User: An isoleucine near the C terminus of my target, the Pichia Defective in cullin neddylation protein, touches side chains from two helices of a 65-residue minibinder.

Target: MGKRKSGLEVTALTPPFYTSPIGSNAYNIPEEYEAILLDIYTRYTEEKPDIHLSDITKLLVDEIGIPENLVPKGDELTSWLIPGTDILDFEKWLYKGYFYLLLREHIDEVDMIWEDLWITLDPKIIEKGDLRSKRLYLTHINKLISVGKIDANSIGMLQTGGGGKVYVDFIDFFKLLGRIGAFS

Starting binder: MTKAEAFRFLSQYGSERNVENFFSFLELAGEDLEELFGRLTPEEILEMFQNFRKFKKELLGRDDR

Co-folded model of the target and the binder:
């Protein structure tokens, strides 16, 4: 039995647009995206041998084009490093960088779908600022069900986007959309 | 049903791509598809697939709402 019972609680725990980590941390990154990631890495290591923690945000913003409010922080950012160092792990750069290339490519569609959920919850939400900082809690999901925006049978699938957290944020939602095949 | 049998069965109701996405979604959720499909009826498997498609349409499409 998986983590949840029967088909009512179908969940996705790893991103489907990452290659499955069946017995490996190496992923089948499409050649086009791999070439982009390798080019960035090579250019940054031409004059010094390693990329450091302090450079990662610049890479994401300047080279990939990730908005500053979506760059990883805290424990997520340190997870990019070789353990015990401030040096970027090359394999993690490929895997995690590919994720951000896909995010940049699809961010307008993610914004549109995310906004649609929030407008359903509060029609004036657009006037209140940055929706990307919002967190979708179970109370929000229950309200979406009560007004008929999503089916009650979908609650488990949407909740799984949070990965054990009590909320789903914008990045979690992007992963969920990828897992259901939105970008393939 | 075996995984292969379920794939052929569900492909009568949706595209092969939708069936592949459904299988991938279930595997990412931690399901062993041979075990799962071995203990479910074809009707239960179809219901799960249709719920998955409905969820996908609710988030990405508009024809169901």
């Amino acid at each position: 039995m998986g983590k949840r019972k029967s088909g009512l609680e179908v969940t996705a725990l790893t991103p489907p647009f990452y290659t499955s980590p069946i017995g490996s941390n190496a992923y089948n990154i499409p050649e086009e995206y791999e070439a982009i990631l390798l080019d960035i890495y090579t250019r940054y290591t031409e004059e010094k041998p390693d990329i450091h923690l302090s450079d990662i945000t610049k890479l994401l913003v300047d080279e990939i084009g990730i908005p500053e409010n979506l760059v990883p922080k805290g424990d997520e950012l340190t997870s990019w490093l070789i353990p015990g160092t401030d040096i970027l792990d090359f394999e993690k750069w490929l895997y995690k960088g590919y994720f951000y290339l896909l995010l940049r490519e699809h961010i307008d569609e993610v914004d549109m779908i995310w906004e649609d959920l929030w407008i359903t919850l509060d029609p004036k939400i657009i006037e209140k600022g940055d929706l990307r900082s919002k967190r979708l809690y179970l109370t929000h999901i229950n309200k979406l069900i009560s007004v008929g925006k999503i089916d009650a049978n979908s609650i488990g699938m949407l909740q799984t986007g949070g990965g054990g957290k009590v909320y789903v944020d914008f990045i979690d939602f992007f992963k969920l959309l990828g897992r259901i095949g939105a970008f393939s | 049903m075996t995984k292969a049998e379920a794939f052929r069965f569900l492909s009568q109701y949706g595209s092969e791509r939708n069936v592949e996405n459904f299988f991938s979604f279930l595997e990412l959720a931690g399901e062993d598809l041979e075990e799962l499909f071995g203990r479910l009826t074809p009707e239960e498997i179809l219901e799960m697939f249709q719920n998955f498609r409905k969820f996908k349409k609710e988030l990405l499409g508009r024809d169901d709402r």

What surrounds it?

Advisor: That residue, Ile180, shares a hydrophobic target surface with Met157, Leu158 and Leu176, bordered by Asp151 and Arg179. Binder helices 2 and 4 cover it. All structures and binding changes here are computed rather than measured. Each step edits the parent, meaning the best binder so far.

User: Phe52, in helix 4, rests against target Ile180. Does binding get worse or better with Phe52Met?

Advisor: Worse, most likely. No reliable pose emerges; perhaps flexible methionine cannot replace the ring's broad packing surface.

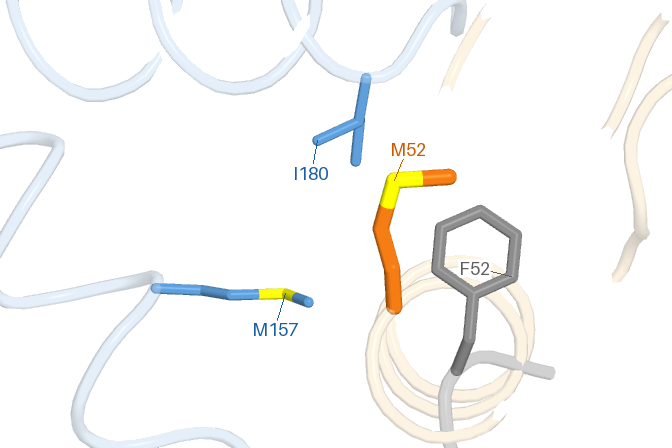
Phe52Met near target Met157 and Ile180, with the old side chain gray, the new orange and target residues blue. Throughout, dashed lines are the polar contacts of just the one model drawn; the description keeps to bonds found in a majority of the models.

User: Glu35, in helix 3, has no lasting target contact. Is binding better with Glu35Lys?

Advisor: No, it is predicted to be about the same. The pose shifts, but lysine also finds no partner, which may explain the tolerance.

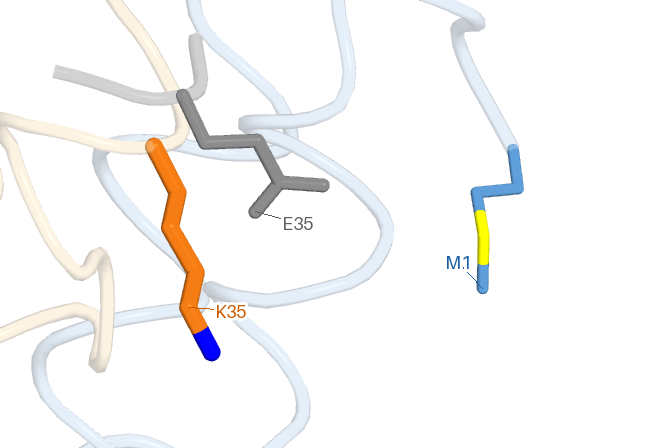
Glu35Lys with target Met1.

User: Ala29 in helix 2 lacks steady contacts, while Phe55 in helix 4 touches target Ser154, Met157, Leu158, Leu176 and Ile180. Should we expect improvement from Ala29Asn + Phe55Met?

Advisor: No, expect a decline. The binder's placement becomes uncertain. Lost aromatic packing is plausible, though either edit could be responsible.

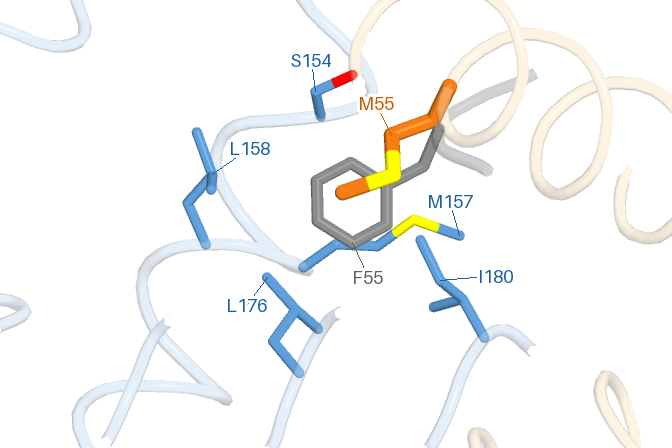
Phe55Met among target Ser154, Met157 and Leu158.

User: Leu28 in helix 2 meets target Arg179; Leu60 in helix 4 meets Ile180 and Ala182. Is Leu28Asn + Leu60Ser worse than the parent?

Advisor: No, it is modelled as equivalent. Asn28 grazes target Thr19 and Arg179, and Ser60 retains Ala182. A new hydrogen bond from binder Arg62 to the Ala182 backbone may offset lost packing.

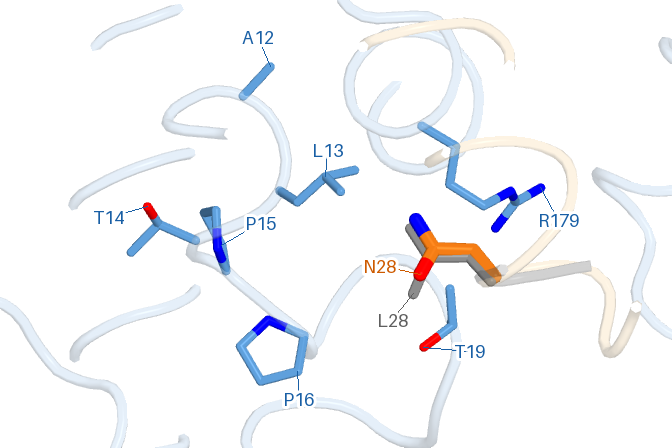
Leu28Asn near target Thr19 and Arg179.

User: Arg17, in helix 2, only brushes target Ser184. Is Arg17Tyr worse or better?

Advisor: Most likely neither. Tyrosine hydrogen-bonds to target Ser184 and the Gly181 backbone, but binder Phe25 trades packing partners, so gains and losses may cancel.

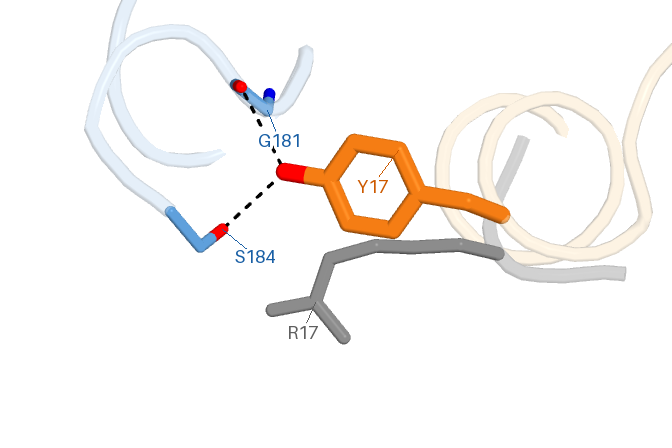
Arg17Tyr beside target Gly181 and Ser184.

User: Back to Phe55, on the target's patch around Met157. Does Phe55Tyr bind better?

Advisor: No, predicted binding is about the same. Tyrosine contacts target Asn153, Ser154 and Met157, while binder Lys54 loses its salt bridge. Keeping a six-membered aromatic ring may preserve enough packing.

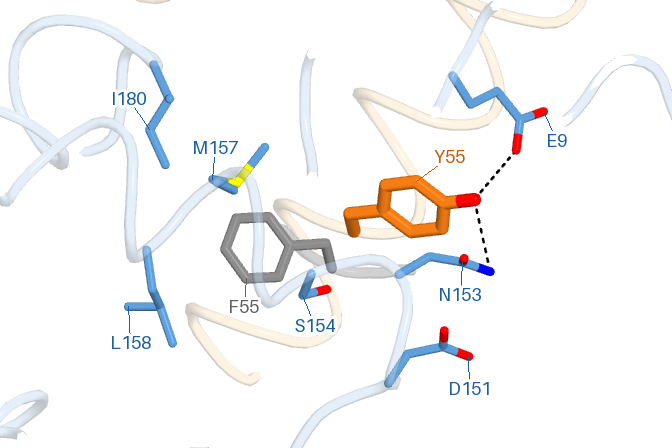
Phe55Tyr near target Asn153, Ser154 and Met157.

User: Neighbouring Lys56 lies against target Ile180 and hydrogen-bonds to its backbone. Should Phe55Glu + Lys56Ile improve the binder?

Advisor: No, expect a steep decline. There is no dependable pose. Burying a carboxylate among hydrophobic residues is probably costly, and isoleucine's side chain cannot donate a hydrogen bond.

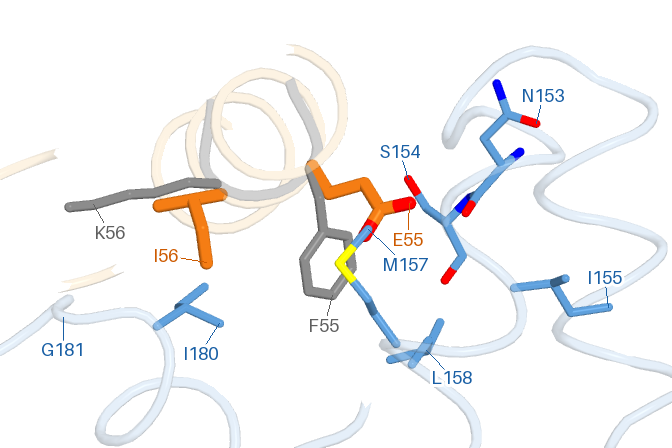
Phe55Glu + Lys56Ile laid onto the parent's pose, near target Met157 and Ile180.

User: Lys3 in helix 1 has no steady partner, and Asn51 in helix 4 skims target Asn153 and Met157. Is Lys3Phe + Asn51His worse than the parent?

Advisor: No, it is predicted to be better, and replaces the starting design as parent. Neither position gains contacts, so the cause is unclear. In the shifted pose, binder Asn21 reaches target Ile180, and the binder's Ser24 backbone hydrogen-bonds to Arg179.

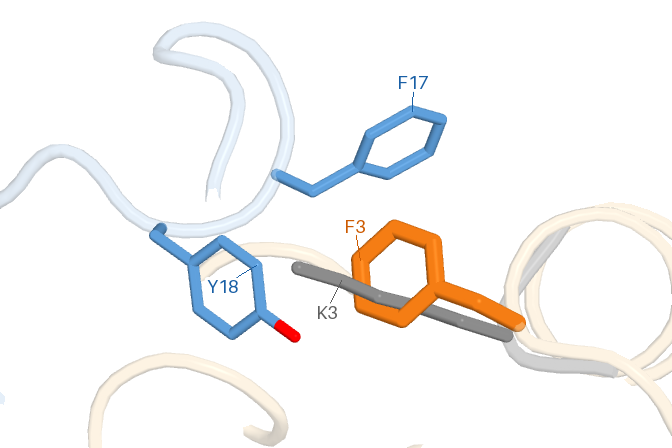
Lys3Phe with target Phe17 and Tyr18, the old binder laid onto the new pose.

User: Glu27 in helix 2 grazes target Arg179; Leu59 in helix 4 nestles among Ile113, Leu117, Phe173 and Leu177. Is Glu27Asp + Leu59Ala worse or better?

Advisor: Much worse, most likely. No trustworthy pose remains. Alanine probably leaves that hydrophobic pocket unfilled, although its effect is not isolated.

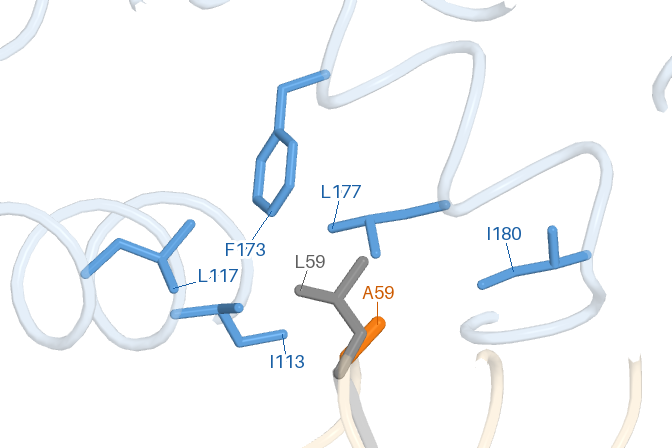
Leu59Ala among target Ile113, Leu117, Phe173 and Leu177.

User: Asn21 in helix 2 touches target Ile180 and Gly181; Lys54 in helix 4 forms a salt bridge with Asp151. Does Asn21Met + Lys54Arg bind better?

Advisor: No, predicted binding is worse. Met21 keeps only Gly181, and Arg54 loses Asp151, suggesting that positive charge alone does not secure the bridge.

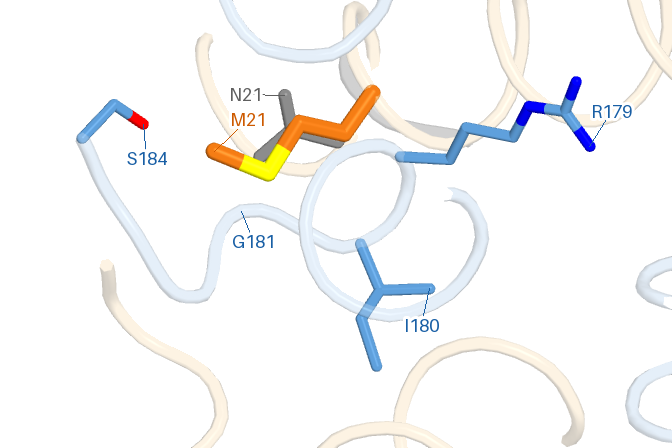
Asn21Met near target Ile180 and Gly181, the old binder laid onto the new pose.

User: Phe7 in helix 1 makes no stable contact, and Glu27 just reaches target Arg179. Should we expect a gain from Phe7Tyr + Glu27Leu?

Advisor: No, expect a decline. Tyr7 stays unengaged and Leu27 finds target Val10, but the binder shifts and loses Ser24's bond to target Arg179, possibly outweighing that gain.

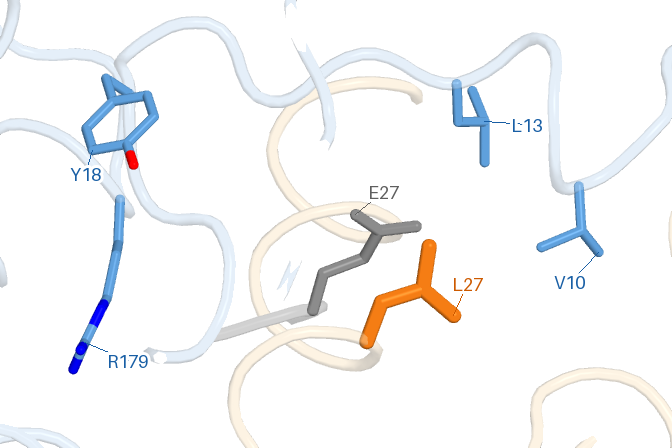
Glu27Leu near target Val10 and Arg179.

User: Neither Phe3 nor helix 2's Glu16 steadily touches the target. Is Phe3Arg + Glu16Ala worse than the parent?

Advisor: Yes, it is computed to be worse. Both remain unengaged, and binder Leu28 slips off target Leu176. The contacts explain little here.

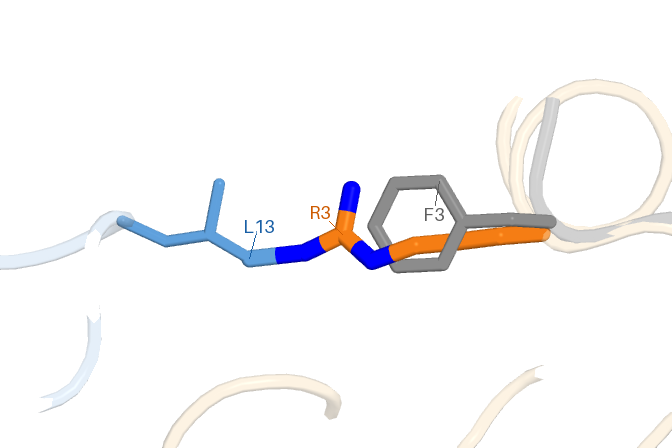
Phe3Arg with target Leu13, the old binder laid onto the new pose.

User: Glu58, in helix 4, touches target Ile150 and Asp151, hydrogen-bonding to Ser154 and the Asp151 backbone. Is Glu58Gln worse or better?

Advisor: Better, most likely, and it joins the parent. Glutamine loses the Ser154 bond but keeps the backbone bond and adds one to Asp151's side chain. The neutral amide probably relieves repulsion between two nearby carboxylates.

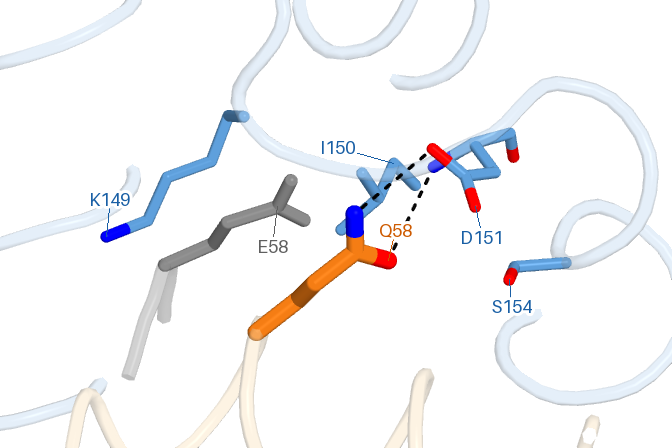
Glu58Gln beside target Ile150, Asp151 and Ser154.

User: Phe55 now covers target Ser154, Met157 and Leu158. The binder's loop residue Arg62 pairs with target Glu109 and bonds to Ala182's backbone. Does Phe55His + Arg62Lys bind better?

Advisor: No, the prediction is far worse. His55 hydrogen-bonds to the target's Asn153 backbone but leaves Ser154 and Leu158, while Lys62 scarcely reaches Glu109. The smaller, more polar ring and the lost salt bridge may both matter.

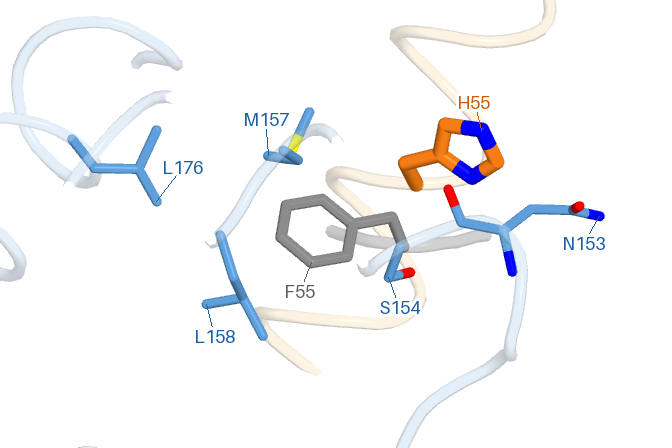
Phe55His near target Asn153, Met157 and Leu158.

User: Asn21 meets target Ile180 and Gly181; Phe25, a turn along, meets Met157, Thr160, Leu176 and Ile180. Should Asn21Tyr + Phe25Ile improve binding?

Advisor: Yes, improvement is expected, and both edits carry forward. Tyr21 adds packing and a hydrogen bond with target Ser184, while Ile25 keeps only Ile180. Tyrosine's reach may outweigh the lost packing, but their contributions cannot be separated.

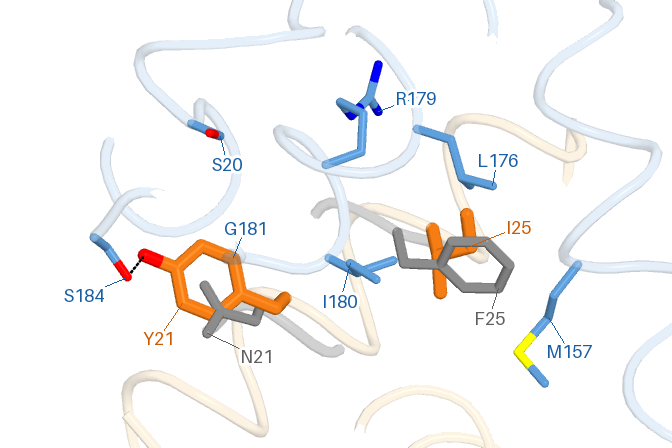
Asn21Tyr + Phe25Ile near target Ile180, Gly181 and Ser184.

User: Phe3 still lacks a partner, while Phe52 spans target Met157 and Ile180. Is Phe3Tyr + Phe52Ile worse than the parent?

Advisor: Yes, it is predicted to be far worse. Tyr3 gains nothing, and Ile52 loses Ile180. Together with Phe52Met, this suggests that position 52 needs its ring.

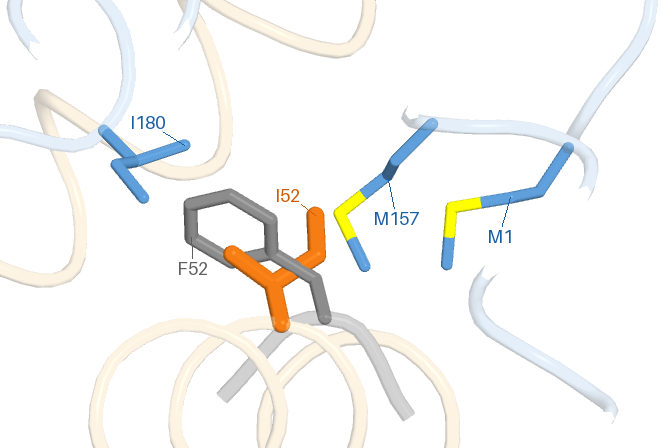
Phe52Ile beside target Met157 and Ile180.

User: Leu28 lies against target Thr160 and Arg179; Met48 in helix 4 has no steady contact. Is Leu28Met + Met48Arg worse or better?

Advisor: Better, most likely, so both are kept. Met28 holds those contacts and adds target Lys175, perhaps through its greater length. Arg48 stays unengaged but could contribute indirectly.

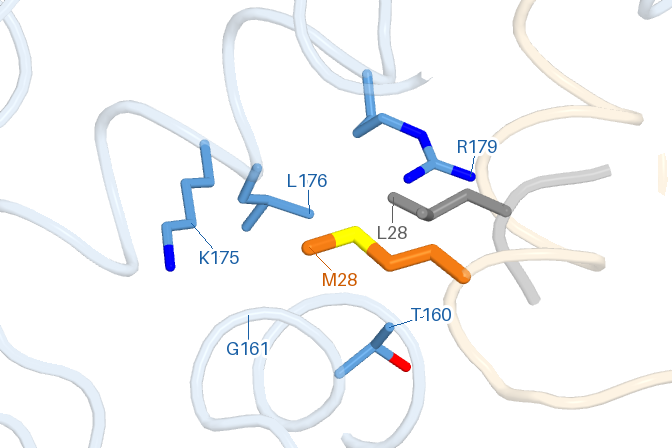
Leu28Met near target Thr160, Lys175 and Arg179.

User: Which design is best overall?

Advisor: The one carrying Lys3Phe + Asn21Tyr + Phe25Ile + Leu28Met + Met48Arg + Asn51His + Glu58Gln. It has a confidently modelled interface and far better predicted binding than the start.

Final binder: MTFAEAFRFLSQYGSERNVEYFFSILEMAGEDLEELFGRLTPEEILERFQHFRKFKKQLLGRDDR

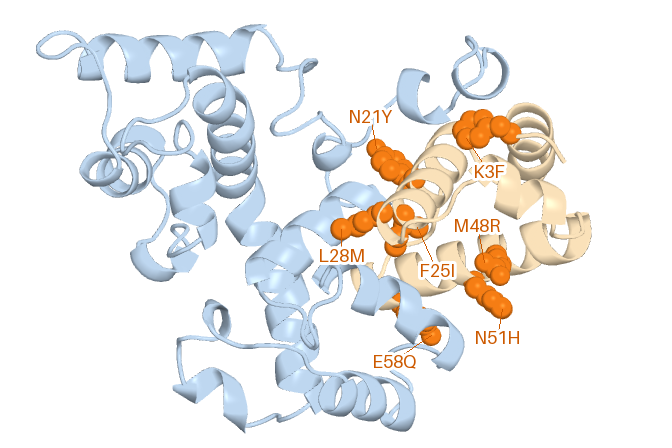
The final complex, target pale blue and binder pale orange, with changed side chains as orange spheres.

User: What does this target want from a binder?

Advisor: The predictions favor a hydrophobic centre on helix 4: Phe52 against target Met157 and Ile180, phenylalanine or tyrosine at 55, and Leu59 filling the pocket by target Phe173. On helix 2, they favor Tyr21 reaching target Ser184, with hydrophobic Ile25 and Met28 alongside and Ser24 hydrogen-bonding to target Arg179.

Around the edge, they favor neutral Gln58 and positive Lys54 beside target Asp151, and Arg62 beside target Glu109. They argue against an acid at 58 or losing the ring at 52. With less certainty, because the edits come in pairs, they also discourage shrinking Leu59, placing smaller or charged residues at 55, and swapping lysine and arginine at the salt bridges.